# A nanobody against a thioesterase domain-containing protein

The target, a thioesterase domain-containing protein or one domain of it: MDIEAFFENMPFADLLDIEITTVDNGHAEGHIEMREELSWNEEQIMAHGGVTFTLADTVGGAALVSLVDQPVPTIDMRIDYLEAGTGDLRAEADVVRHGGDVGVVNVEVYAEDDAQVADARGVYKTG

The starting nanobody: QVQLVESGGGLVQPGRSLRLSCAASGYTIRNFRIAWYRQAPGKQRELVASISSGGRTDYADSVKGRFTISRDNGKNTVYLQMNSLKPEDTAVYYCNVEAFNYWGQGTQVTVSS

This is the structural model for those sequences.
């Protein structure tokens, strides 16, 4: 499976307007243009934790797909929400390892003001 | 495989309009930033306009106010509406998927009296 096919059946990514900005050999980067519907705060655009999680999960999966030739369903993801941040989100994912059955990816999420809003580790089925 | 096909180029007089299309096949472009570039003979390829997955647009200063980029994800196609064309707009126009550096074959636009 190439990365283009990864998104063909992912309407939730479309709902959030998730954009993949880079994919290279176990590394992926993605972006969400924030809007009021995605914010938990009416006065400032601050991503709801669910939006941050979805970006991390999606970009983490994209990084792993760049190394394996198959779908990679999420088994588990742990996310630590580190700082509040404002504006658009970007994520950077790097594959830690992948085996015949399981792949592991680290993901960092940043807001537009450069706050690191989250750190995540994803585990995906590769077998 | 994955293909991008540009169309809509041609020979037009200054001040006229053209609409370029970039149709993608083999994959869905919805989740990627798409850009139009152009290249005149003997010159480097330059960015003209781009559109994000969310619909935010960006333009080169030389085309701002005259060109409009848009996308129709239902047709898997990106458009460049080019109004008030000038001889300086003469070039081969290419569409590009930024994340993968994928390029179409290009379509010629010639603006001449």
């Amino acid at each position: 499976m190439d990365i283009e096919a990864f998104f063909e059946n992912m309407p939730f990514a479309d709902l959030l307007d998730i954009e993949i900005t880079t994919v290279d050999n176990g590394h992926a980067e993605g972006h969400i243009e924030m809007r009021e519907e995605l914010s938990w705060n009416e006065e400032q655009i601050m991503a709801h934790g669910g939006v941050t999680f979805t970006l991390a999960d999606t970009v983490g999966g994209a990084a792993l797909v760049s190394l394996v030739d198959q779908p990679v369903p999420t088994i588990d993801m742990r996310i630590d929400y580190l700082e509040a941040g404002t504006g658009d989100l970007r994520a950077e994912a790097d594959v830690v390892r992948h085996g015949g059955d399981v792949g592991v990816v680290n993901v960092e999420v940043y807001a537009e003001d450069d706050a690191q809003v989250a750190d995540a580790r994803g585990v995906y089925k590769t077998g | 495989q994955v293909q991008l096909v540009e169309s809509g180029g041609g020979l037009v007089q200054p001040g006229r309009s053209l609409r370029l299309s970039c149709a993608a096949s083999g994959y869905t472009i919805r989740n990627f930033r798409i850009a139009w570039y152009r290249q005149a003979p003997g010159k480097q390829r330059e960015l003209v306009a781009s559109i994000s997955s969310g619909g935010r647009t960006d333009y080169a200063d030389s085309v701002k106010g005259r060109f409009t980029i848009s996308r129709d994800n239902g047709k898997n196609t990106v458009y460049l509406q080019m109004n008030s064309l000038k001889p300086e707009d003469t070039a081969v126009y290419y569409c590009n998927v930024e994340a993968f550096n994928y390029w179409g074959q290009g379509t010629q636009v010639t603006v001449s009296s």

The target site spans helix, strand and loop, mixing hydrophobic Ile3, Phe7, Ile20 and Val23 with acidic Glu4, Glu8, Asp14, Asp17, Glu19, Glu33 and Asp88. All structures and binding effects here are computed, and none comes from a laboratory measurement.

Numbering is sequential along each chain, without an antibody scheme. Residues belong to the nanobody unless marked as the target's, and each mutant is compared with the parent sequence, the best design so far.

## CDR3 and CDR1 at the target's helices

Phe100 rests against target Ile3, Glu4 and Val23, and Tyr102 hydrogen-bonds to that glutamate. What does F100R/Y102Q do?

Prediction: It is expected to hurt greatly, and no reliable pose emerges. Arginine might suit the acid, but probably serves its hydrophobic neighbors poorly.

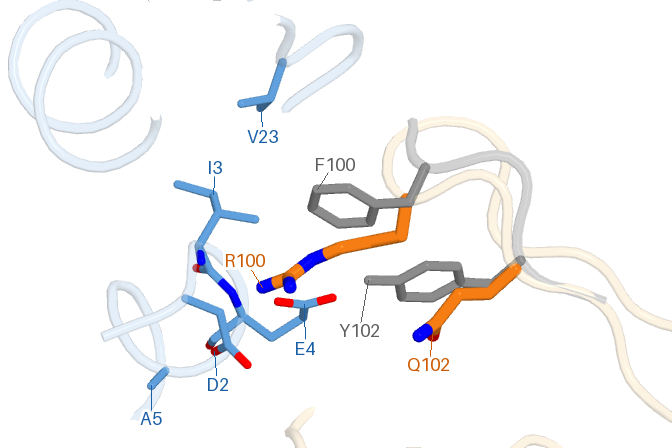
F100R/Y102Q is overlaid on the parent pose, with old side chains gray, new ones orange, and target residues, including Ile3, Glu4 and Val23, blue. Throughout, dashed lines are the polar contacts of just the one model drawn; a bond that most other predictions lack is treated as absent in the text.

Tyr27 lies against target Glu4, while Asn31 touches target Phe7 and hydrogen-bonds to target Asp14 and the backbones of Ile18 and Ile20. How does Y27K/N31W fare?

Prediction: The mutant is far inferior by the score, with no dependable placement. Tryptophan may be too bulky for asparagine's polar niche, though the lysine could contribute.

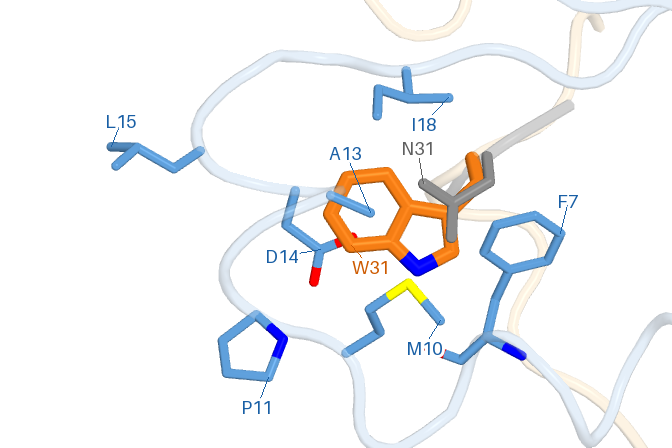
N31W is overlaid on the parent pose near target Phe7, Asp14 and Ile18.

Thr28 grazes target Glu8, and Tyr102 bonds to target Glu4. What follows from T28W/Y102F?

Prediction: The score is essentially unchanged, and the parent sequence stays. Trp28 still only grazes target Glu8, Phe102 has no steady contact, and Phe100 leaves target Glu4. The tyrosine's hydrogen bond seems dispensable.

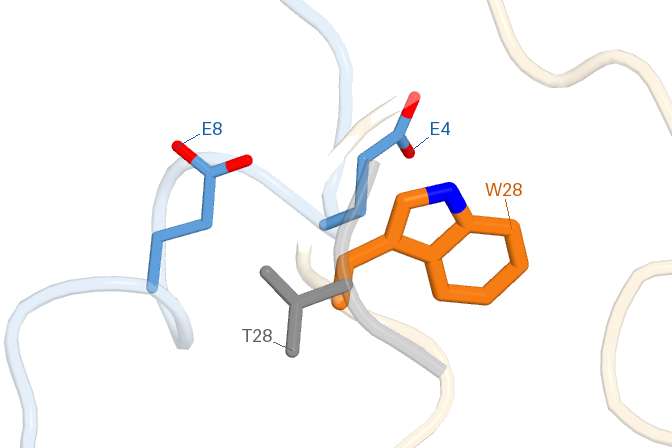
T28W appears with target Glu4 and Glu8.

## CDR2 and the acidic loops

Arg56 forms salt bridges with target Glu33 and Asp88 and hydrogen-bonds to the backbone of target Met34. Gly26, in CDR1, brushes target Glu8. What about G26S/R56V?

Prediction: Binding is predicted to weaken sharply, and the pose is uncertain. Valine lacks arginine's reach and charge, a plausible cause.

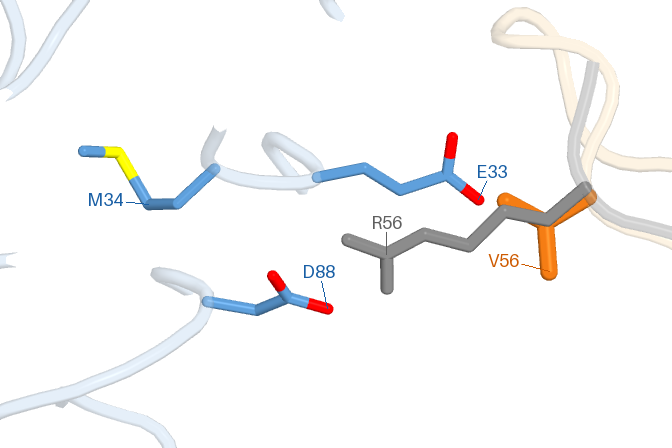
R56V appears with target Glu33, Met34 and Asp88.

Ile34 has no steady target contact. What if I34V/R56S shortens it and puts a small polar residue in place of the bridging arginine?

Prediction: The pair is expected to hurt, and yields no trustworthy pose. Serine can hydrogen-bond, but is uncharged and probably too short to span the acids.

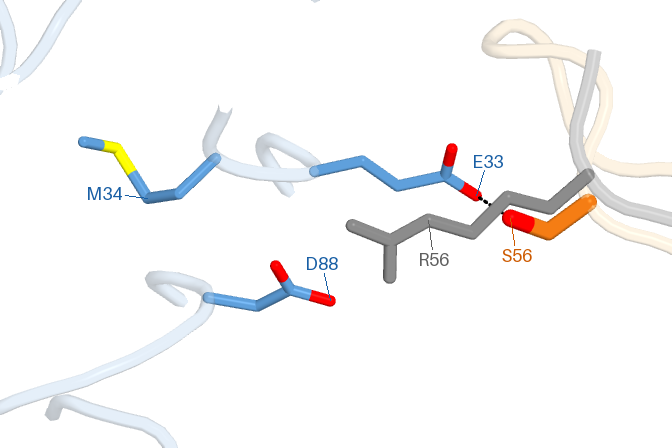
R56S appears with target Glu33, Met34 and Asp88.

How does T28I/R56I do, with isoleucine replacing both the threonine near target Glu8 and that same arginine?

Prediction: It is much inferior by the score, without a settled pose. A hydrophobic side chain presumably leaves the target's two carboxylates without a partner.

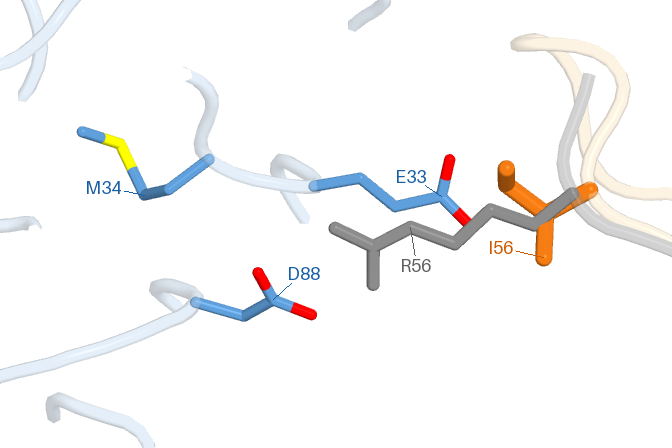
R56I appears with target Glu33, Met34 and Asp88.

## Around the target's Phe7 and Ile20

Asn31 hydrogen-bonds to target Asp14, Ile18 and Ile20, and Tyr102 to target Glu4. What comes of N31I/Y102H?

Prediction: Much weaker binding is predicted, with no reliable geometry. Since position 102 has tolerated phenylalanine, suspicion falls on Ile31, whose side chain cannot hydrogen-bond.

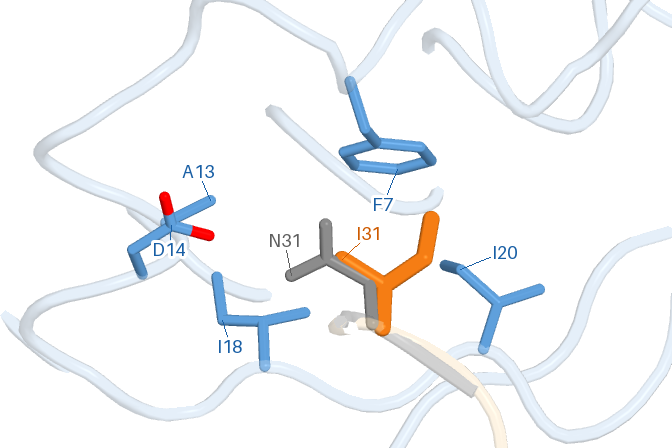
N31I appears with target Phe7, Asp14, Ile18 and Ile20.

Arg30 makes a salt bridge with target Asp14, and Ala99 sits against target Ile20 and Thr21. Where does R30N/A99S lead?

Prediction: It is expected to hurt badly, and the complex is poorly defined. Lost charge, a hydroxyl beside a hydrophobic surface, or both could be responsible.

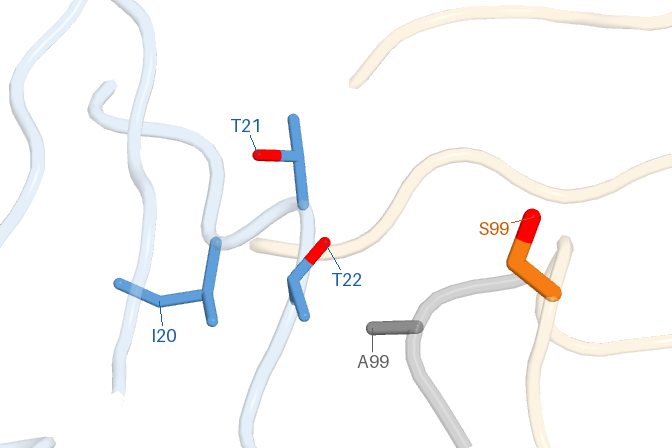
A99S is overlaid on the parent pose near target Ile20, Thr21 and Thr22.

Phe32 presses on target Phe7 and Ile20. What if R30K/F32Y adds a hydroxyl to its ring and swaps the arginine facing target Asp14 for lysine?

Prediction: The mutant is far inferior by the score and cannot be placed confidently. Lysine keeps the charge, so crowding or burial of the hydroxyl seems the likelier cause.

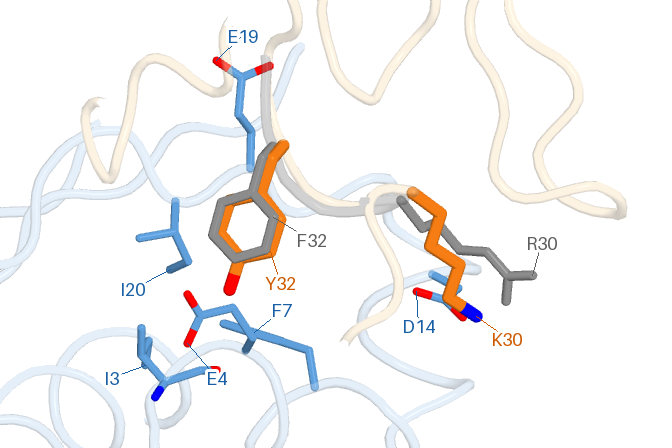
R30K/F32Y is overlaid on the parent pose near target Phe7, Asp14 and Ile20.

And G26A/F32V, which removes that ring and adds a methyl group beside target Glu8?

Prediction: Binding is predicted to strengthen, and this becomes the parent sequence. Ala26 skims target Glu8, Val32 skims target Glu19 and Ile20, and Thr28 gains a backbone hydrogen bond to target Glu8. A smaller residue 32 may let CDR1 settle differently, although neither swap is tested alone.

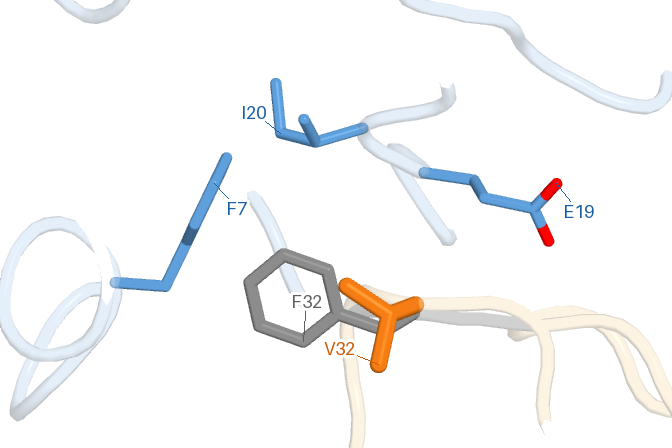
F32V appears with target Phe7, Glu19 and Ile20.

## From the target's N-terminus to its Glu33

Tyr27 now hydrogen-bonds to target Asp2 and touches target Glu4 and Ala5, while Tyr102 still bonds to that glutamate. What does Y27I/Y102I change?

Prediction: It is about level by the score and is not kept. Ile27 meets target Ile3 and Phe7, while Ile102 brushes target Ile3. Val2, Val32 and Phe100 gain hydrophobic contacts, but Thr28 loses target Glu8. The gains and losses apparently cancel.

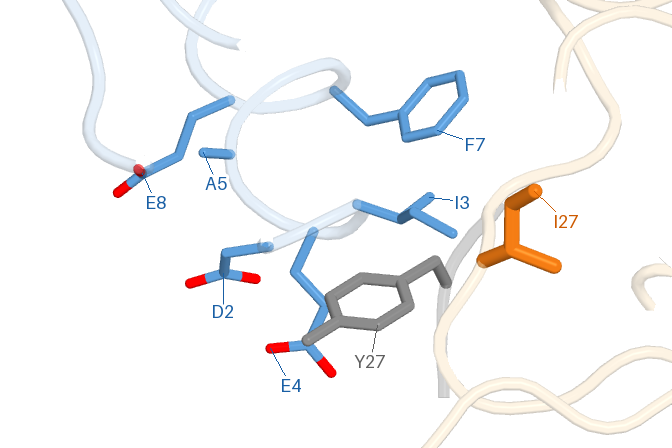
Y27I appears with target Asp2, Ile3, Glu4 and Phe7.

Ser52 hydrogen-bonds to target Glu33, and Ala99 lies against target Ile20 and Thr21. How does S52N/A99F compare?

Prediction: It is expected to hurt severely, leaving no credible pose. A phenyl ring may not fit against the target strand, and asparagine could disturb the CDR2 bond.

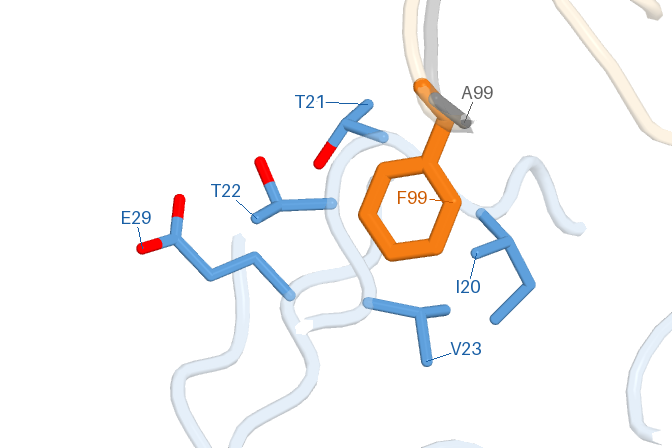
A99F is overlaid on the parent pose near target Ile20, Thr21 and Val23.

Thr28 touches target Glu8 and bonds to it through the backbone, while Arg56 bridges target Glu33 and Asp88. What happens with T28R/R56F?

Prediction: Binding is predicted to weaken greatly, and placement is unreliable. Net charge is preserved, which suggests that where the charge sits matters.

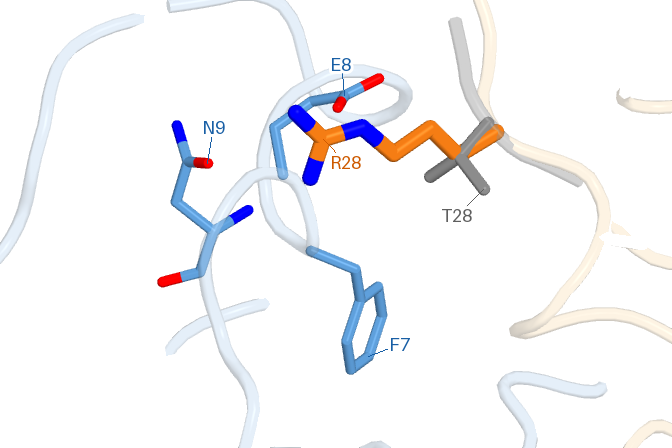
T28R is overlaid on the parent pose near target Phe7, Glu8 and Asn9.

Ala26 skims target Glu8, and Tyr27 contacts target Asp2, Glu4 and Ala5. What if A26G/Y27G removes both side chains?

Prediction: The mutant is superior by the score and becomes the parent sequence. Gly26 has no steady contact, and Gly27 only brushes target Glu4 and Glu8. These contacts do not explain the gain, though glycine may let the loop relax.

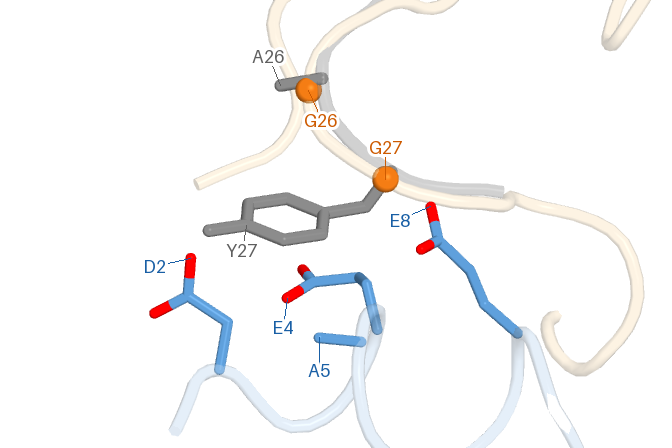
A26G/Y27G appears with target Asp2, Glu4, Ala5 and Glu8.

## CDR2 beside the target's Glu19 and Glu33

Ser52 and Arg56 both engage target Glu33, and the arginine also reaches target Met34 and Asp88. What is the effect of S52T/R56Y?

Prediction: It is far inferior by the score, with no convincing pose. Tyrosine offers length and a hydroxyl, but probably cannot substitute for the salt bridges.

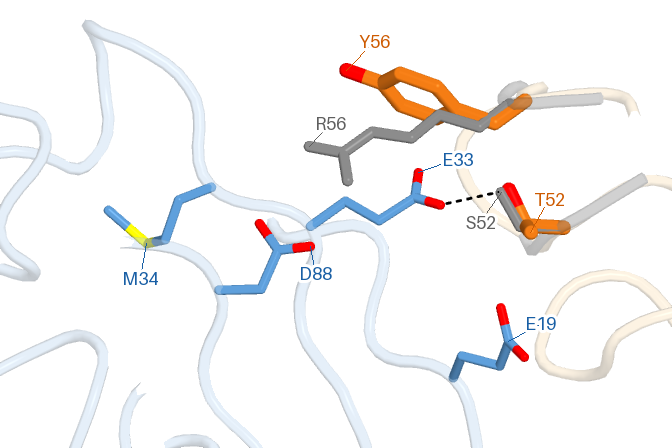
S52T/R56Y appears with target Glu19, Glu33, Met34 and Asp88.

Arg30 now simply rests on target Asp14, and Ser53 bonds to target Glu19 through both backbone and side chain. What does R30K/S53T bring?

Prediction: Little change is expected, and the parent sequence stands. Lys30 forms a salt bridge with target Asp14 and bonds to the backbone of target Glu8. Thr53 keeps serine's bonds and touches target Asp17, and Phe100 reaches target Ile20. Asn31 loses its bond to target Asp14, perhaps offsetting these gains.

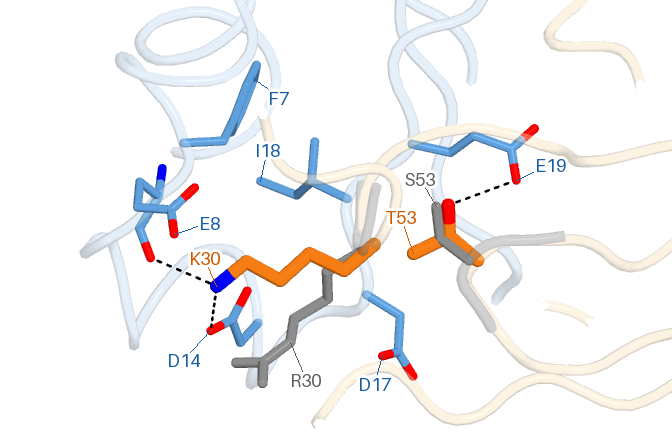
R30K/S53T appears with target Glu8, Asp14, Asp17 and Glu19.

Thr28 lies against target Phe7 and Glu8, and Ser53 holds target Glu19. How does T28K/S53N turn out?

Prediction: It is expected to hurt greatly. Lys28 makes a backbone bond to target Glu8 but lacks the contact with target Phe7. Asn53 keeps the backbone bond while its side chain turns to target Asp17, and Ala99 gains target Ile20. The contacts do not readily explain so large a loss.

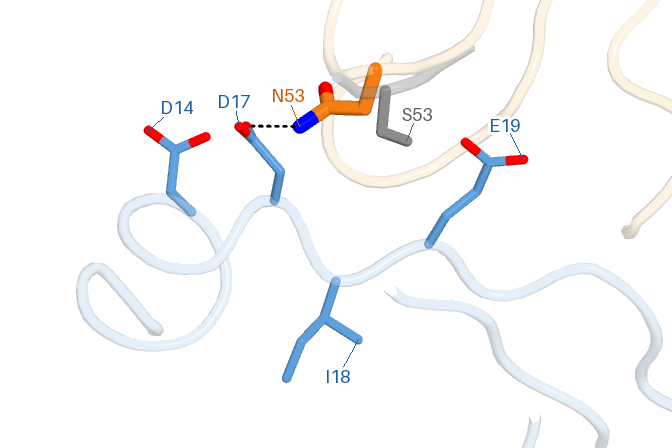
S53N appears with target Asp14, Asp17 and Glu19.

What about I34V/S53A, which trims the noncontacting Ile34 and removes the serine hydroxyl bonded to target Glu19?

Prediction: It is expected to help, and is carried forward. Val34 makes no steady contact, while Ala53 retains the packing and backbone bond with target Glu19. The hydroxyl may not repay the cost of shedding water, or valine may improve internal packing.

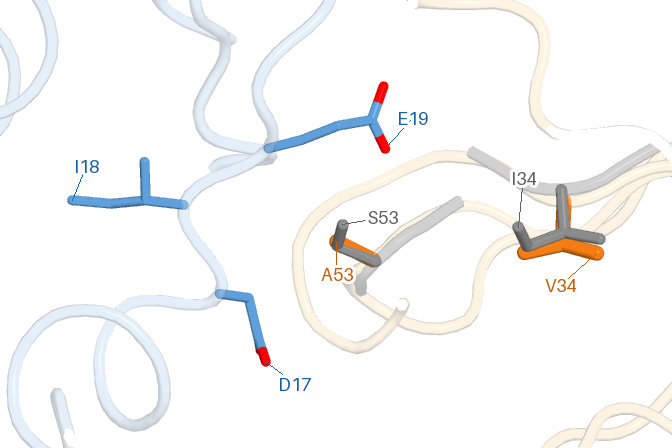
I34V/S53A appears with target Asp17, Ile18 and Glu19.

## The whole interface

The best design carries Y27G/F32V/I34V/S53A, with position 26 back at glycine: QVQLVESGGGLVQPGRSLRLSCAASGGTIRNVRVAWYRQAPGKQRELVASISAGGRTDYADSVKGRFTISRDNGKNTVYLQMNSLKPEDTAVYYCNVEAFNYWGQGTQVTVSS

It is far superior to the start by the score, and its predicted interface is moderately confident.

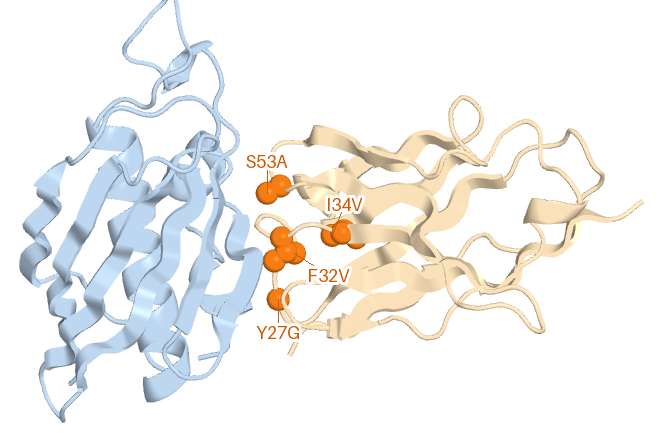
The final complex shows the target in pale blue and the nanobody in pale orange, with side chains that differ from the start as orange spheres.

The predictions favor a long, positive Arg56 between target Glu33 and Asp88, and a compact amide, Asn31, bonding to target Asp14 and the nearby backbone. They also favor hydrophobic Phe100 against target Ile3 and Val23, arginine or lysine at 30, Ser52 beside target Glu33, and little Ala99 against the strand.

Around these anchors, they favor smaller residues: glycine at 27, valine at 32 and 34, and alanine at 53. Position 102 appears more forgiving. They argue against neutralizing 56, making 31 hydrophobic, charging 100, or enlarging the original residues at 32 and 99. Because the swaps come in pairs, each single-position preference remains an inference.